Client: The target is the abasic site processing protein from the PVC group: MCGRFVLPDEQIVGEHYRTVQCFFRGWFKPMFNVAPTAQVPVIVRAATGAWELRRARWGLIPAWWPKPEPPALTFNARSEDAARKPVWRDSLRSARCLMPVRGWYEWMAKEPAGGAPRRRGRQPFFLHCPDSPVIAFAGLQSVWTGPDGVSVTSCALLTKPATGNLKTIHPRMPVVLMPDREAGWLDPAATGQDLVAMVADSRVDVESYPVGTRVNNIHNDGPDLMQRIPVATTGLLDLDAPVG

The starting minibinder is: MDLEEFRRQYRKFKKEFREVVREHRRRNRHHHHHHHDDDDFLEALYAFFDEMKEQFRDYYRQHRQ

Backbone model:
Amino acid sequence: MCGRFVLPDEQIVGEHYRTVQCFFRGWFKPMFNVAPTAQVPVIVRAATGAWELRRARWGLIPAWWPKPEPPALTFNARSEDAARKPVWRDSLRSARCLMPVRGWYEWMAKEPAGGAPRRRGRQPFFLHCPDSPVIAFAGLQSVWTGPDGVSVTSCALLTKPATGNLKTIHPRMPVVLMPDREAGWLDPAATGQDLVAMVADSRVDVESYPVGTRVNNIHNDGPDLMQRIPVATTGLLDLDAPVG
Amino acid sequence: MDLEEFRRQYRKFKKEFREVVREHRRRNRHHHHHHHDDDDFLEALYAFFDEMKEQFRDYYRQHRQ
């Protein structure tokens, strides 16, 4: 389950999405340790056809939710069944978005030395596409209107089963769209079959490295959180290490 | 953290869910027949609860110490 990510620089988003319109000023914080309920950038296609950068709460609030306090747990939608789930299906049909990120974190169970059972901490890893300074998660958005008439835009990311070497870190991964699928994901004419194909054609060029545990505390924020640490300091079994 | 904060958010959600169900049933107890919209709303609520329960279980299993 993707529960933490890093936002790209505002300048990088502007360079990558050159025609995106942005009607607000200021960038997002936290930036290097974004957790559910935070405000995050989303890219949507407006009715005019223009792409717009908007602020959204990470944690989708279904439009039919009747309480003023939104649920906190709606930040990941399984792509395999989102079309049939009441919390996701309307957004998948008509309110898709891109979630631009630099990369994300996952926590891997540590293998204890000497075969002791699970008594271990978790090792955080940073996951990213090395040749892409910004990637797009396939996202869902919703606009919820409270009893006082104030609207909240919110979002969730789609997940899929992890592929390749990522399975050793976590069984799920976000759906990272191929760049040439981003327009189709935002296209209101996209069919269910189109969406399934875009999910199946998602990026697999994801690499990972271990990071320090300062990221565990959501109140820490800074580029140092992405600093690679030596594998030997993690306490993990290093299956790729040379046999000594 | 984040496991303790996530657990706290799940308990808060469960409390809010119970209140939403209770409030919906109180509002509709004077109706003597089932409305399709009322049944659809309750089905959506319980499906939502099941989804949140699964997301909590997945998160807890991945992050427990």

Where do they meet?

Consultant: Two binder helices lie against the target's Trp64 to Phe75 loop and its Lys85 to Trp88 stretch, reaching toward its Met1 and Trp107. All structures and binding outcomes here are computed, not measured. Each round mutates the template, the best binder so far, and is compared with it.

Client: The first round is p.Phe6Lys/p.Gln55Ile. In helix 1, Phe6 rests on target Leu73 and Phe75; in helix 2, Gln55 hydrogen-bonds to the target's Asn76 backbone.

Consultant: The pair underperforms badly in silico, and no reliable binding mode emerges. Charge on a greasy patch or a lost hydrogen bond could be responsible.

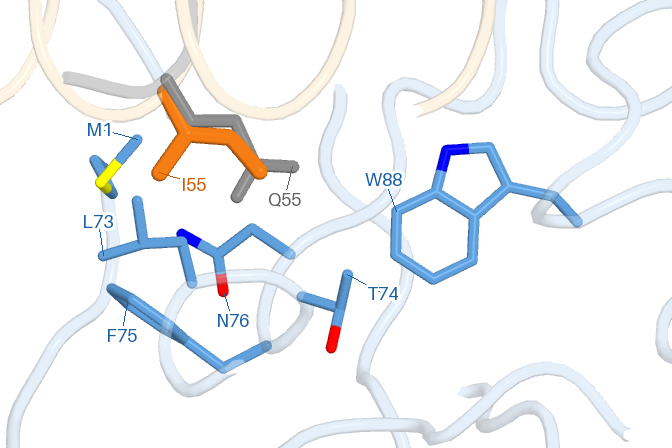
p.Gln55Ile overlaid on the template's pose near target Phe75 and Asn76, with the old side chain gray, the new orange and target residues blue. Throughout, dashed lines are the polar contacts of just the one model drawn; the discussion ignores those that don't recur across predictions.

Client: What about p.Tyr10Asn? Tyr10, in helix 1, leans on target Leu73.

Consultant: That is predicted to weaken binding. Asn10 only grazes Leu73, probably being too short and polar to cover it, although binder Gln55 now touches that leucine.

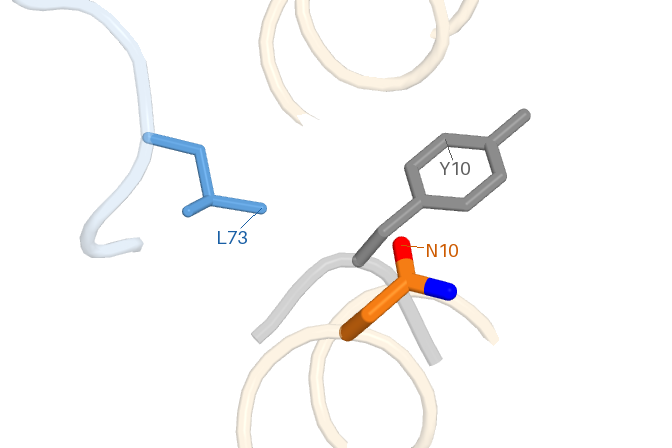
p.Tyr10Asn beside target Leu73.

Client: And p.Gln55Asn/p.Gln65Asp? Gln55 has its backbone hydrogen bond, while Gln65, at the binder's tail, brushes target Arg120.

Consultant: Predicted binding weakens sharply. The complex is too uncertain to show contacts or assign blame.

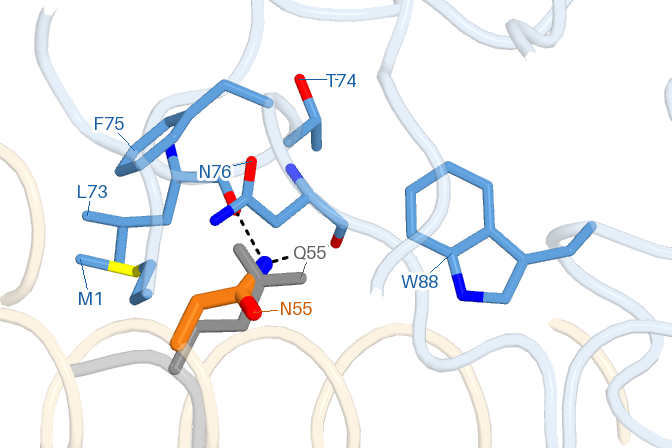
p.Gln55Asn near target Thr74, Phe75 and Asn76.

Client: Next is p.Phe13Tyr/p.Leu45Gln. Phe13 in helix 1 and Leu45 in helix 2 both meet target Trp65, and Phe13 also touches Pro71.

Consultant: This variant underperforms by a wide margin in silico, without a dependable pose. Both mutations add polarity against a hydrophobic surface, a plausible cause.

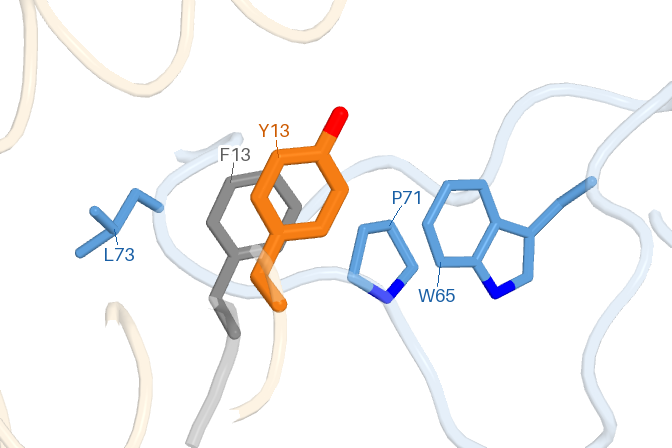
p.Phe13Tyr near target Trp65, Pro71 and Leu73.

Client: How does p.Tyr10Ile fare, replacing the ring on target Leu73?

Consultant: It underperforms in silico. Ile10 makes no lasting target contact, though binder Glu16 picks up target Trp65 and binder Leu45 picks up Trp64. As with asparagine, reach seems to be lacking.

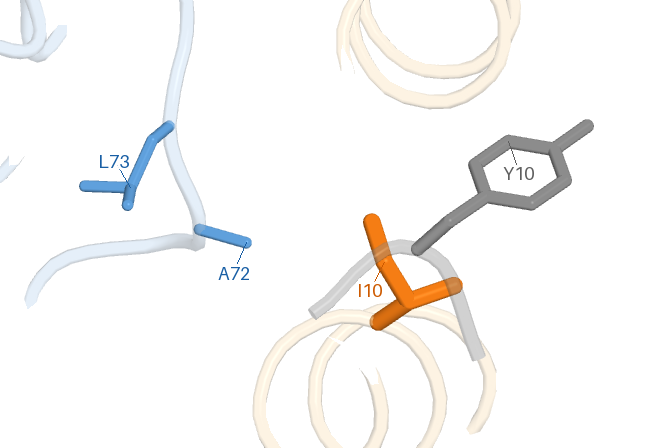
p.Tyr10Ile near target Ala72 and Leu73.

Client: Consider p.Phe6Glu/p.Phe41Val. Phe6 covers target Leu73 and Phe75, and Phe41 in helix 2 meets target Pro66.

Consultant: The prediction is much weaker binding, with no trustworthy placement. Losing two rings may strip away too much hydrophobic contact. The starting design remains the template.

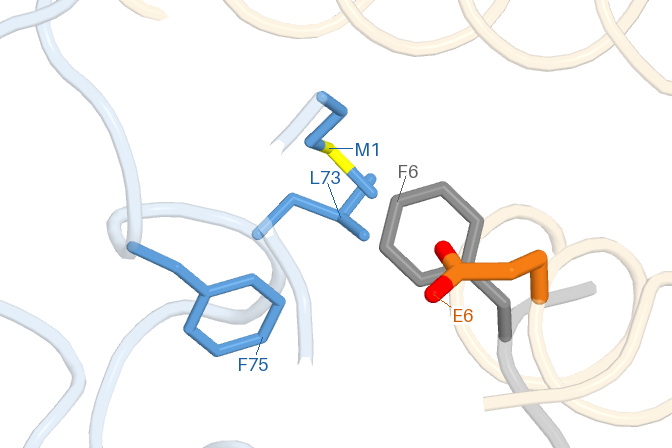
p.Phe6Glu near target Met1, Leu73 and Phe75.

Client: And p.Met52Val? Met52, in helix 2, lies against target Leu73 and Thr74.

Consultant: It outperforms the template by a large margin in silico and replaces it. Val52 touches only Leu73, but binder Gln9 and Phe13 now join it there, and binder Met1 forms a backbone hydrogen bond with target Pro36. Binder Tyr10 leaves Leu73, and binder Gln62 loses its bond to target His170. The compact valine may let the helices settle differently around Leu73.

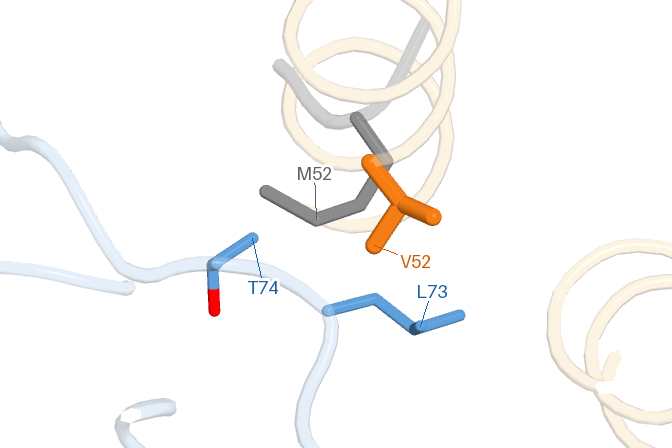
p.Met52Val beside target Leu73 and Thr74.

Client: Then p.Glu16Asn/p.His63Phe. Glu16 in helix 1 sits near the like-charged target Glu69; His63 in helix 2 skims target Arg4 and Trp107.

Consultant: Together they are predicted to strengthen binding, so both join Val52 in the template. Asn16 lightly touches target Trp65 and Glu69, and Phe63 settles on Trp107, though binder Glu19 loses its salt bridge to target Lys67. Relieved repulsion, better aromatic packing or both could explain the gain.

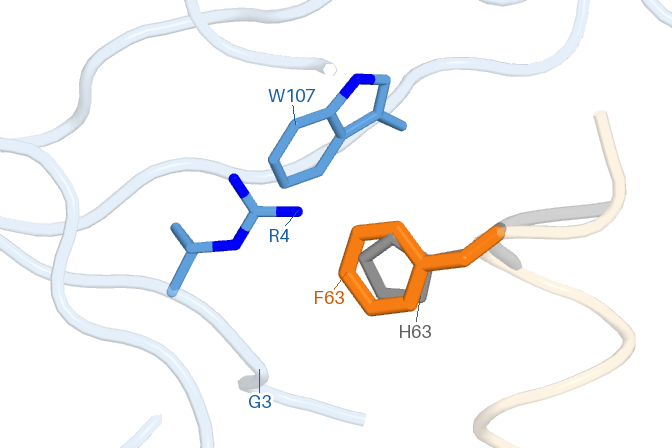
p.His63Phe near target Arg4 and Trp107.

Client: What does p.Gln55Asn/p.Gln65Asp do on this template? Gln55 now contacts target Met1 and Thr74 and bonds to the Phe75 and Asn76 backbone; Gln65 still brushes Arg120.

Consultant: Again it heavily underperforms in silico. Asn55 rests on target Leu73 and Phe75 without those hydrogen bonds. Asp65 gains a salt bridge to target Arg119, which apparently cannot compensate.

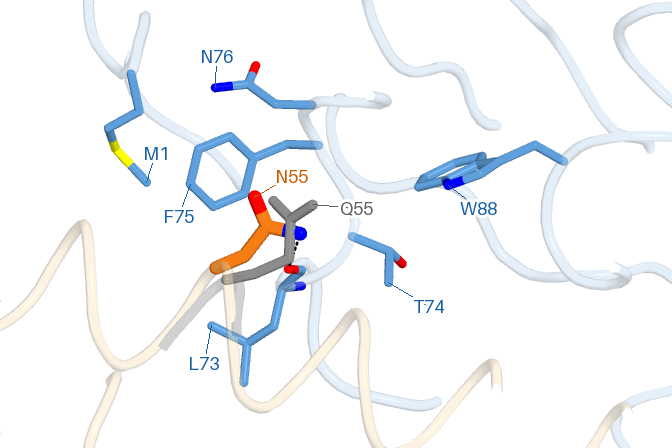
p.Gln55Asn with target Leu73, Phe75 and Asn76.

Client: And p.Gln55Asn alone, changing only that backbone-binding glutamine?

Consultant: It is predicted to weaken binding, though less than the pair. Asn55 keeps both hydrogen bonds here but loses target Met1, while the binder's own Met1 leaves target Pro36, Leu73 and Phe75. The shorter side chain may force a shift that costs packing elsewhere.

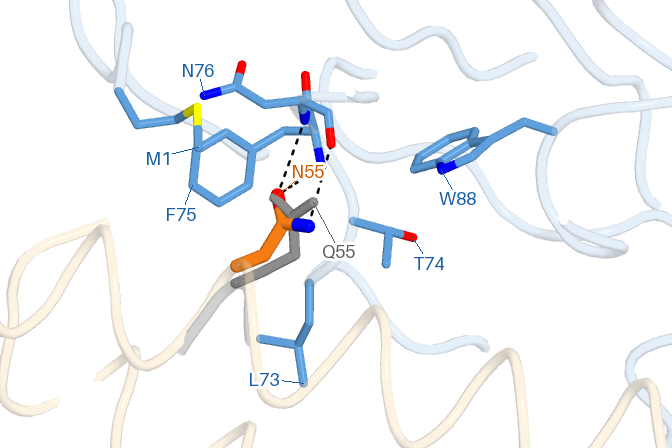
p.Gln55Asn alongside target Met1, Thr74, Phe75 and Asn76.

Client: How about p.Phe48Leu/p.Gln55Asn? Besides the same glutamine, this changes Phe48 in helix 2, nestled among target Pro62, Trp64, Trp65, Pro71, Thr74 and Val87.

Consultant: The combination underperforms in silico. Leu48 misses Thr74, Asn55 bonds to the target's Leu73 backbone instead, and binder Met1 loses its bond to target Pro36. Either shortening could contribute.

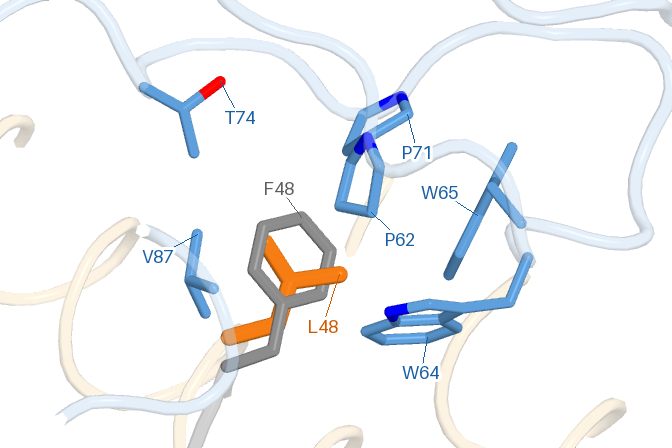
p.Phe48Leu among target Trp64, Trp65, Thr74 and Val87.

Client: And p.Phe48Leu by itself, in that pocket?

Consultant: Weaker binding is predicted here too. Leu48 again keeps the pocket contacts except Thr74, and binder Met1 slips off target Pro36 and Leu73. Leucine probably underfills the space.

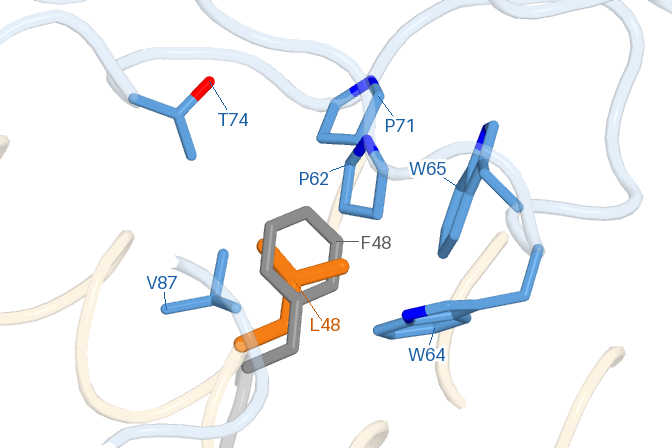
p.Phe48Leu with target Pro62, Trp65, Pro71 and Thr74.

Client: What of p.Ala47Ser? Ala47, in helix 2, touches target Pro86.

Consultant: Predicted binding is essentially unchanged, so the template keeps alanine. Ser47 still meets Pro86, suggesting either small residue fits, although binder Glu54 loses its salt bridge to target Lys85.

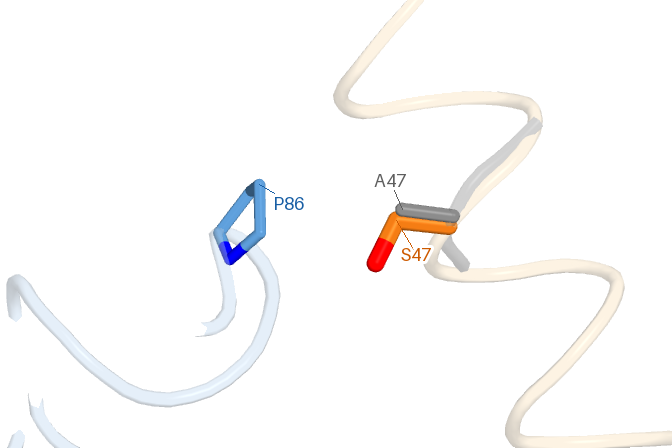
p.Ala47Ser beside target Pro86.

Client: Now p.Met1Phe. The binder's Met1 bonds to the target's Pro36 backbone and contacts Pro36, Thr37, Leu73 and Phe75.

Consultant: The mutation is predicted to weaken binding. Phe1 retains only Thr37 and Leu73, and the hydrogen bond goes. A rigid ring presumably follows this surface less well than flexible methionine.

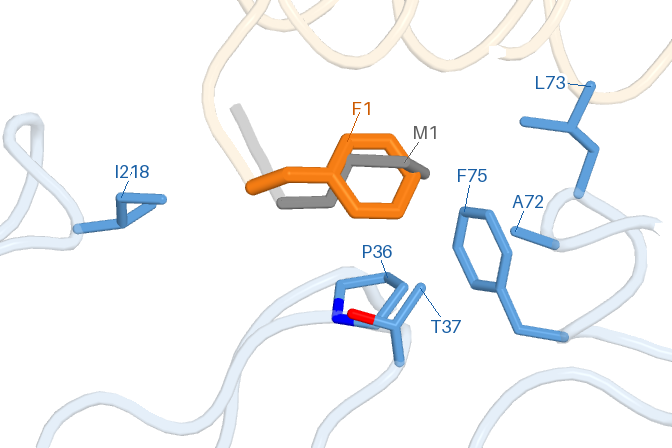
p.Met1Phe near target Pro36, Thr37, Leu73 and Phe75.

Client: And p.Gln62Lys? Gln62, in helix 2, hydrogen-bonds to target Glu106 and the target's Met1 backbone, and touches Trp107.

Consultant: It roughly matches the template in silico and is not retained. Lys62 keeps the backbone bond and forms a salt bridge with Glu106 but leaves Trp107, perhaps an even trade.

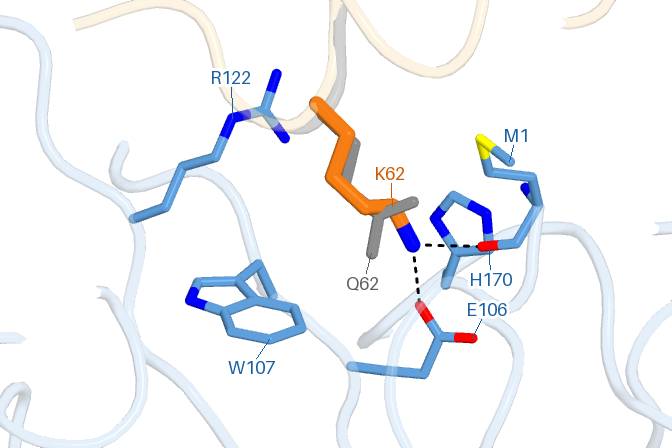
p.Gln62Lys near target Met1, Glu106 and Trp107.

Client: What about p.Phe13Tyr/p.Leu45Tyr? Phe13 contacts target Trp65, Pro71 and Leu73; Leu45 contacts target Trp64 and Trp65.

Consultant: These are predicted to weaken binding greatly. Tyr13 keeps only Trp65, Tyr45 trades Trp64 for Pro66, and binder Met1 loses much of its packing. Added hydroxyls or bulk may disturb the fit, but neither mutation is isolated.

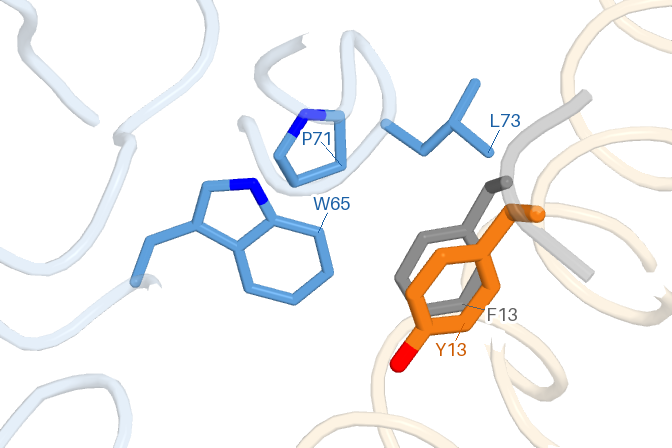
p.Phe13Tyr with target Trp65, Pro71 and Leu73.

Client: Which design comes out best?

Consultant: The one carrying p.Glu16Asn/p.Met52Val/p.His63Phe, which far outperforms the start in silico and has a confidently predicted interface: MDLEEFRRQYRKFKKNFREVVREHRRRNRHHHHHHHDDDDFLEALYAFFDEVKEQFRDYYRQFRQ

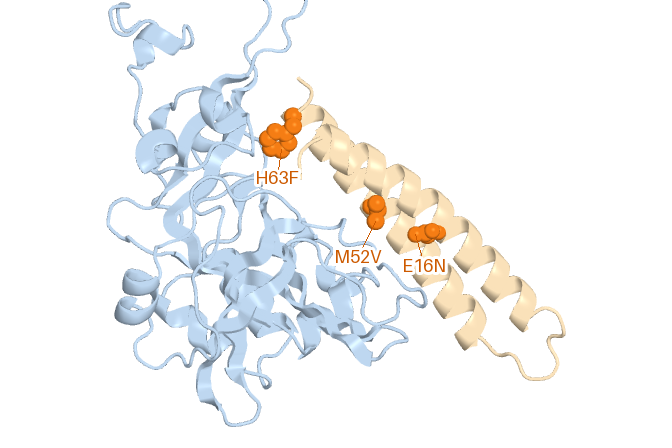
The final complex, target pale blue and binder pale orange, with side chains that differ from the start as orange spheres.

Client: So what does this target want from a binder?

Consultant: The predictions favor hydrophobic coverage of the target's Trp64 to Phe75 loop. On the binder, that means Phe48 filling the pocket, compact Val52 against target Leu73, and flexible Met1 by target Pro36. Phe6, Phe13 and Leu45 look worth keeping, though they change only in paired mutations. Tyr10 beats shorter residues on the starting design, but loses its contact once Val52 arrives.

For polar contacts, the predictions prefer the full length of binder Gln55 against the target backbone. Neutral Asn16 near target Glu69 and aromatic Phe63 on target Trp107 are favored as a pair. Binder position 47 tolerates serine, and 62 tolerates lysine. Avoid shortening 48 or 55, a ring at position 1, and probably charged or polar groups on the hydrophobic patch.